# Swapping side chains in a minibinder for a single-stranded DNA-binding protein

The target was a single-stranded DNA-binding protein from a marine sediment metagenome.

Target sequence: MPIYLNNVTIGGYLVKDPDGSPTKNGLPRAKFIVAVNNPAKKKPDYIRCVAWGERAGQIARYAEKGQGIIVVGELTTTTWPDKHGMNHTTTEIVVEKFNLVGDRPTRVKPGEASVLRPTPPITAE

Starting binder: PFYRFFRYLRIYIRIMINLMRVRLRRRQGDAGAAREERELEQDLRFAGRIMMEVFQEELQEELRRLQ

In silico complex, binder last:
Amino acid sequence: MPIYLNNVTIGGYLVKDPDGSPTKNGLPRAKFIVAVNNPAKKKPDYIRCVAWGERAGQIARYAEKGQGIIVVGELTTTTWPDKHGMNHTTTEIVVEKFNLVGDRPTRVKPGEASVLRPTPPITAE
Amino acid sequence: PFYRFFRYLRIYIRIMINLMRVRLRRRQGDAGAAREERELEQDLRFAGRIMMEVFQEELQEELRRLQ
Repeated sequence: MPIYLNNVTIGGYLVKDPDGSPTKNGLPRAKFIVAVNNPAKKKPDYIRCVAWGERAGQIARYAEKGQGIIVVGELTTTTWPDKHGMNHTTTEIVVEKFNLVGDRPTRVKPGEASVLRPTPPITAE
Repeated sequence: PFYRFFRYLRIYIRIMINLMRVRLRRRQGDAGAAREERELEQDLRFAGRIMMEVFQEELQEELRRLQ
């Protein structure tokens, strides 16, 4: 077997509300961006993340702009040719586990209770 | 029992059928189908991973119930 090791852990803050739109075939998916402060740089690193299945639903329901989050997962790349044949590569973290940290903003998403709720526990793998 | 597993199995099969249709369209000369094929291949991969993950979870639940 070839050598394979692919594990990433980051912590930061959500740039905006997650995009919880499923795929066309109904597969649950959540896409979001984590701003990670790098003390060696003037601006944060913006790291693209994607979650699938049950954890996608949890992220879409409970995470929002400004929420602290820890993400554990793996890096994946996707290469797409444009209409001119030039390849474009996108790198994302595929979420395996996550933890929402700190107090949530008081904003309530549609269909949720208007009272402040505690951060739900992270389901272990 | 295993309700979540069969829900994801249905999604997996739907993706697989649509991928086969897109591959046929590519063989018939539809130049616009290449991106759709790549997207469905990715979706199939992750649907399969989730389906197996959910199966393992529901199997563990069933084994606990039988104790």

All structures and changes in binding came from computer prediction, not from laboratory measurement.

## Round 1: I50M

Predicted affinity for the target after I50M was essentially unchanged, so the starting design remained the parent, the design on which the next swap was made. On binder helix 2, isoleucine and methionine both lay against target W52 and G53. The more flexible hydrophobic chain found no new partner.

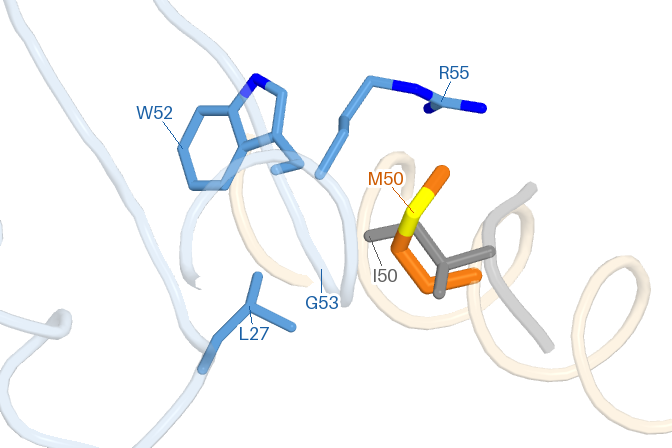
I50M beside target L27, W52, G53 and R55, with the old side chain gray, the new one orange and target residues blue. Only one of the repeated predictions is pictured each time, with dashes for its possible hydrogen bonds; only those that persist from model to model count as bonds in the text.

## Round 2: D43V

Computed affinity after D43V stood far below the parent's. D43, on helix 2, had rested against T23 in a target loop. The variant could not be placed reliably on the target, so a preference for a polar side chain here was only a tentative inference.

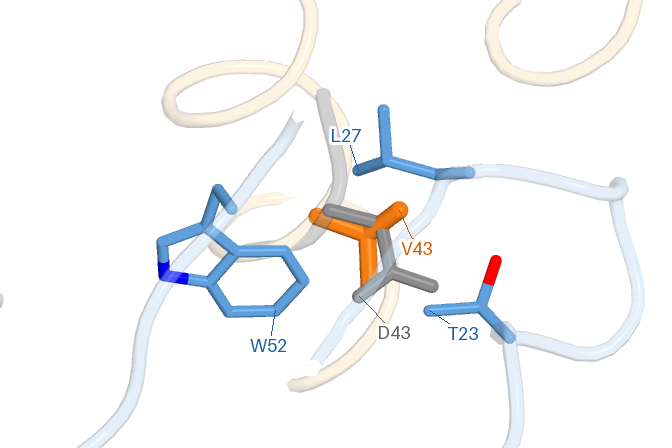
D43V laid onto the parent's pose, with target T23, L27 and W52.

## Round 3: I15Y

The I15Y variant was expected to bind much more weakly than the parent. On helix 1, I15 had leaned on target N25. Tyrosine kept that contact, reached target L27 and hydrogen-bonded to target T23, but binder D43 lost its hold on T23. The larger ring may have crowded this loop, at a cost its added contacts could not repay.

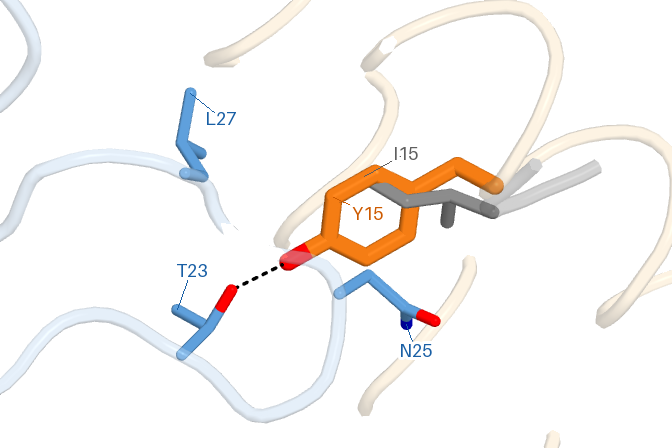
I15Y with target T23, N25 and L27.

## Round 4: E53D

Modelled affinity fell after E53D. Binder E53, on helix 2, had formed a salt bridge with target R55, whereas aspartate made no lasting contact. The charge was the same, so the likely problem was reach: aspartate is shorter by a methylene group.

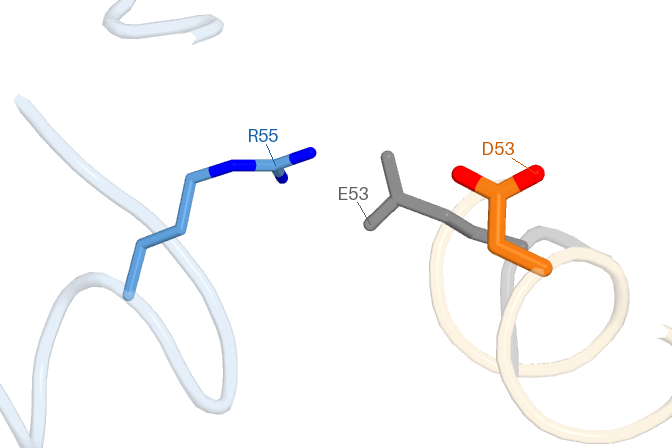
E53D with target R55.

## Round 5: R4H

R4H put predicted affinity far below that of the parent. Both side chains, on helix 1, only grazed target E54. Elsewhere, binder R7 gained a salt bridge to E54, while binder R35 and R38 came away from target W80. These distant changes hinted at a shifted pose, but the contacts at position 4 did not explain so large a loss.

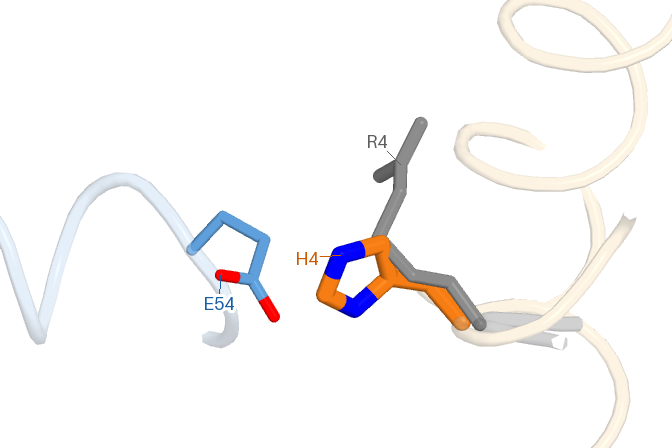
R4H with target E54.

## Round 6: F46W

Weaker binding than the parent's was predicted for F46W. On helix 2, phenylalanine and tryptophan both sat against target W52 and V94, so no lost partner accounted for the drop. The bulkier indole may have fitted this hydrophobic patch less well.

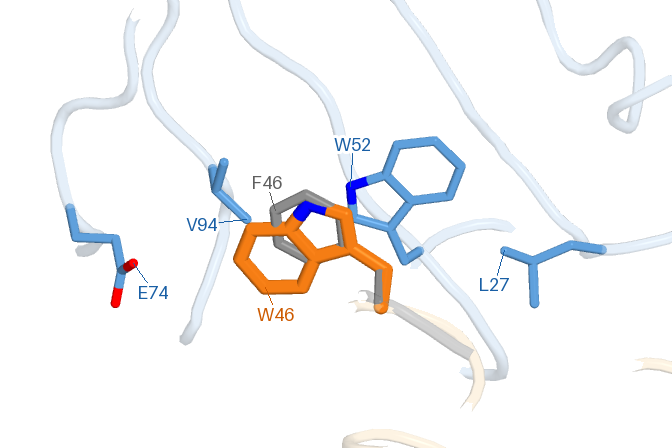
F46W with target L27, W52, E74 and V94.

## Round 7: R4K

Computed affinity improved after R4K, and this variant became the parent. Where arginine had brushed target E54, lysine lay against it and formed a salt bridge. Binder Y8 also settled against E54. Arginine and lysine are both positive, so the gain probably came from better placement of the charge, something the shorter, mostly neutral histidine was unlikely to offer.

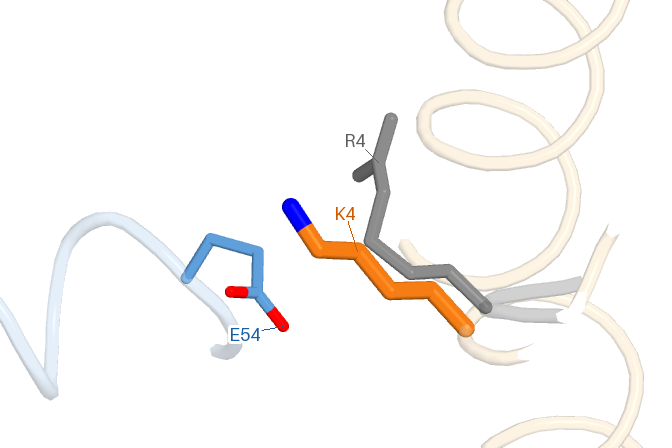
R4K with target E54.

## Round 8: A34P

Modelled affinity after A34P stood below that of the new parent. Neither residue held a contact with the target, so the interface offered no direct explanation. Proline lacks the backbone NH that helical hydrogen bonding uses, and it may have distorted helix 2.

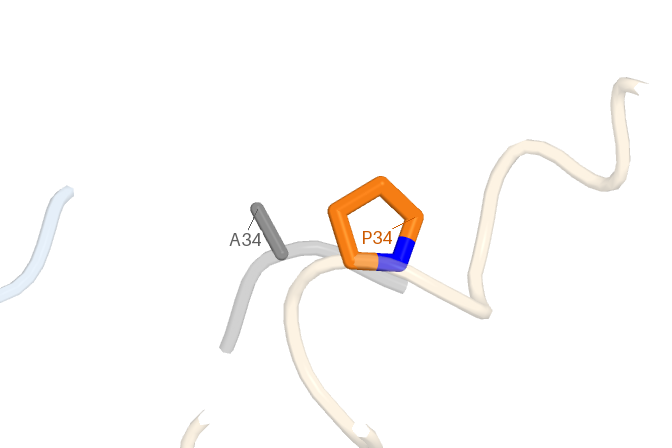
A34P, with no target residue near enough to be drawn.

## Round 9: I50S

The I50S variant was expected to bind more tightly than the parent, and R4K/I50S was carried forward. Isoleucine had pressed on target W52 and G53, while serine only skimmed these and target L27. Meanwhile, binder Y8 gained a hydrogen bond to the backbone of target E54, and binder V54 came to rest on that same glutamate.

A smaller residue may have let its neighbours approach more closely, which would also fit the lack of benefit from the still bulky methionine.

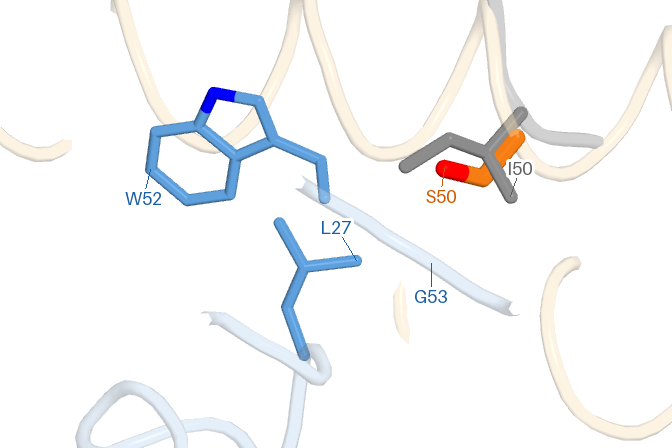
I50S with target L27, W52 and G53.

## Round 10: R35Q

R35Q left predicted affinity about the same, and the swap was not kept. R35, on helix 2, had lain against target W80, whereas glutamine found no steady partner. That contact appeared dispensable, which made its loss a poor explanation for the earlier R4H result.

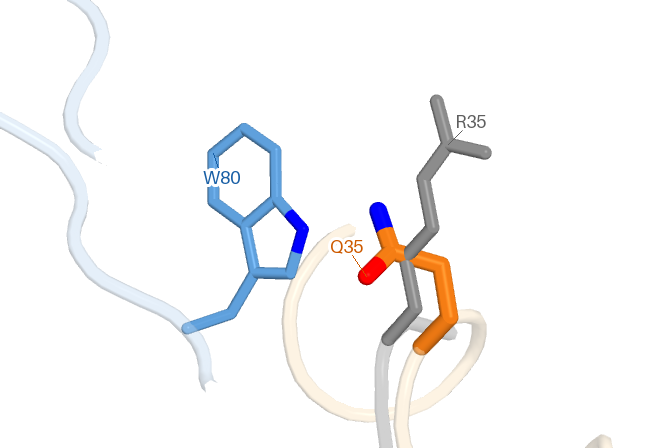
R35Q with target W80.

## Round 11: Y8D

Computed affinity after Y8D stood far below the parent's. From helix 1, Y8 had nestled against target L27, P28, G53 and E54, hydrogen-bonding to both the side chain and backbone of E54. Aspartate maintained none of this, probably because it lacked the ring and brought negative charge toward a glutamate.

The contacts along the target loop also rearranged. Binder I11 left target G26, and binder R14 and N18 left target N25. Binder L40 met N25, and binder D43 hydrogen-bonded to target T23 and N25, but these gains did not compensate.

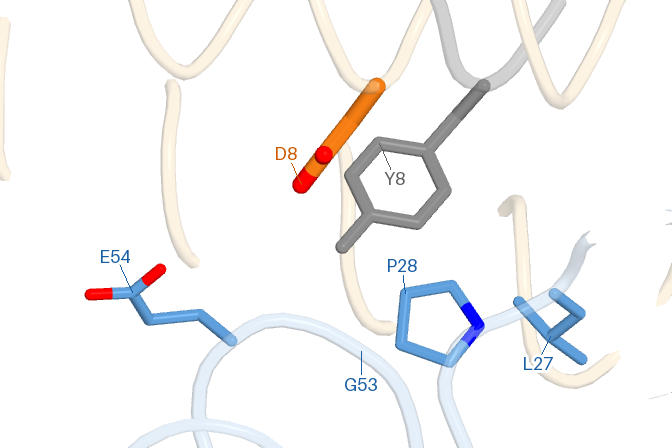
Y8D with target L27, P28, G53 and E54.

## Round 12: R14A

The R14A variant was predicted to bind about as tightly as the parent, which stayed in place. On helix 1, R14 had rested on target N25, and alanine hardly reached it. The long side chain seemed to contribute little.

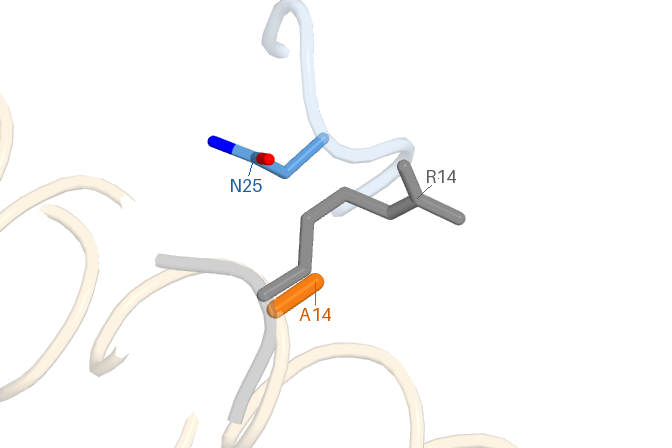
R14A with target N25.

## Round 13: F46L

Modelled affinity dropped sharply after F46L. Leucine kept phenylalanine's contact with target W52 but lost target V94. Binder D43 also parted from target T23, and binder R49 lost its salt bridge to target E74, ending up near the like charge of target R55.

Together with F46W, this suggested a site selective for size and shape. Phenylalanine apparently spanned the patch better than leucine, without tryptophan's extra bulk.

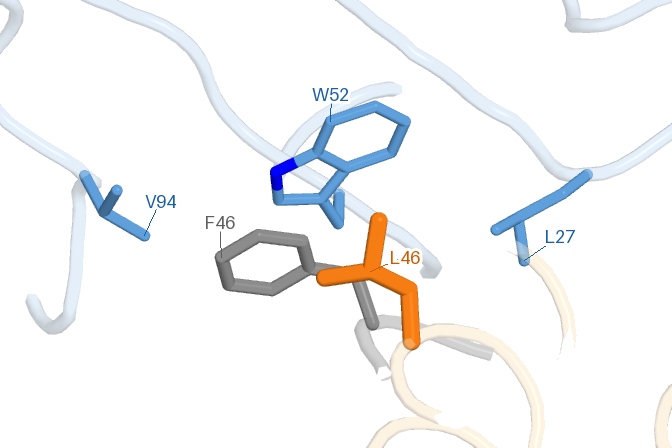
F46L with target L27, W52 and V94.

## Round 14: R38H

Predicted affinity after R38H stood roughly level with the parent's, and the swap was set aside. In this parent, R38 on helix 2 only brushed target T79 and W80. Histidine touched target T78 and T79 just as lightly, so there was probably little to lose.

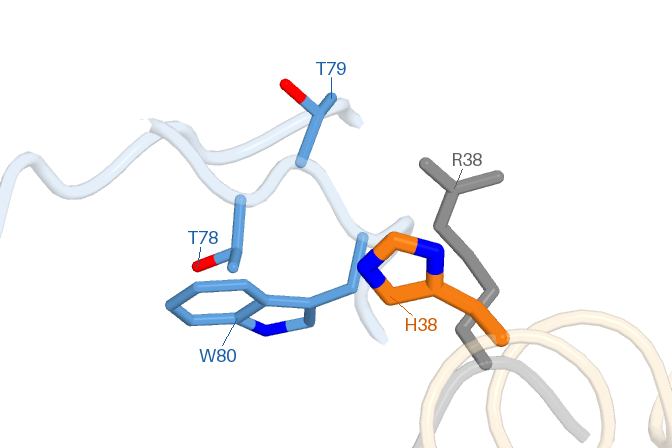
R38H with target T78, T79 and W80.

## Round 15: E36R

The E36R variant was expected to bind about as well as the parent and was not adopted. E36, on helix 2, had formed a salt bridge with target K24, while arginine made no stable contact. This pairing apparently added little, as can happen when water competes for the charges.

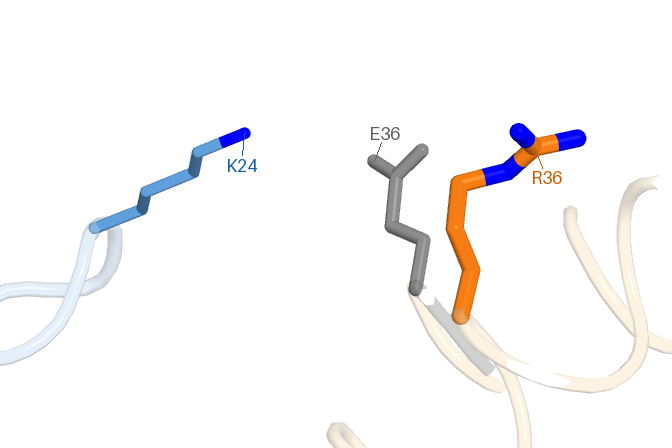
E36R with target K24.

## Round 16: R38E

Computed affinity was essentially unchanged after R38E, and the parent was retained. Arginine's glancing contacts with target T79 and W80 became a glancing contact with T79 alone. With histidine also tolerated, charge seemed unimportant at this position.

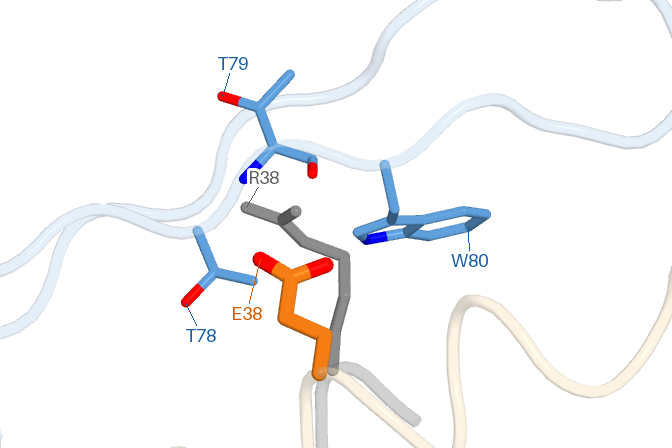
R38E with target T78, T79 and W80.

## Round 17: E39R

Modelled affinity after E39R stood about level with the parent's, so the swap was not kept. E39, on helix 2, had scarcely reached target W80, and arginine held no contact, consistent with a position at the margin of the interface.

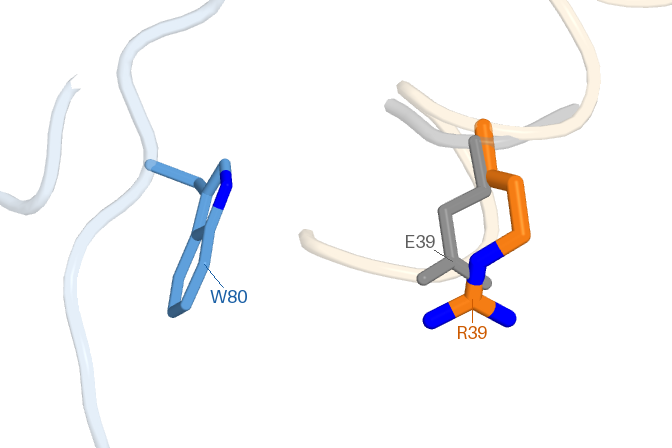
E39R with target W80.

## The final design: R4K/I50S

The best design overall carried R4K/I50S. It was predicted to bind more tightly than the starting binder, and its interface was modelled with confidence.

Final binder: PFYKFFRYLRIYIRIMINLMRVRLRRRQGDAGAAREERELEQDLRFAGRSMMEVFQEELQEELRRLQ

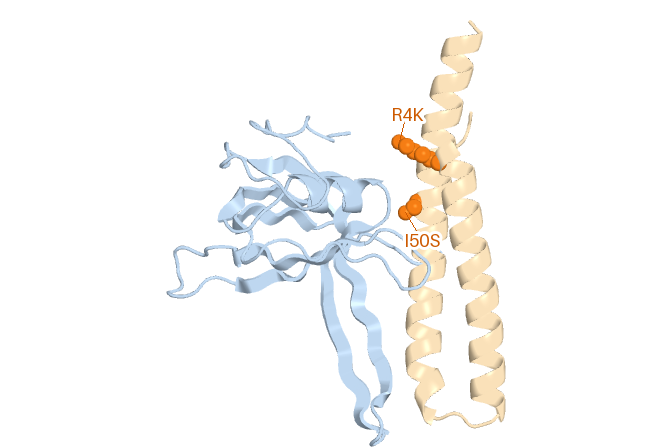
The whole final complex, with the target pale blue, the binder pale orange and the R4K/I50S side chains as orange spheres.

## What this target wants from a binder

The predictions favored two aromatic anchors on the binder. Tyrosine at position 8 joined the target's L27 and P28 to its G53 and E54, supplying both a ring and hydrogen bonds. Phenylalanine at position 46 covered target W52 and V94, where both leucine and tryptophan fared worse.

Around these anchors, they favored charges with suitable reach: binder K4 for target E54, and binder E53 for target R55. Binder R49 paired with target E74, although no swap tested it directly. Against the target loop, they preferred binder I15 beside target N25 and binder D43 beside target T23. At binder position 50, the small serine did better than either large hydrophobic residue.

The predictions argued against removing the ring at binder position 8, shortening the acid at 53, and placing histidine at 4, tyrosine at 15, proline at 34 or valine at 43. Binder positions 14, 35, 36, 38 and 39 tolerated the individual swaps tried, making them the likeliest places to adjust surface chemistry at little cost in predicted affinity.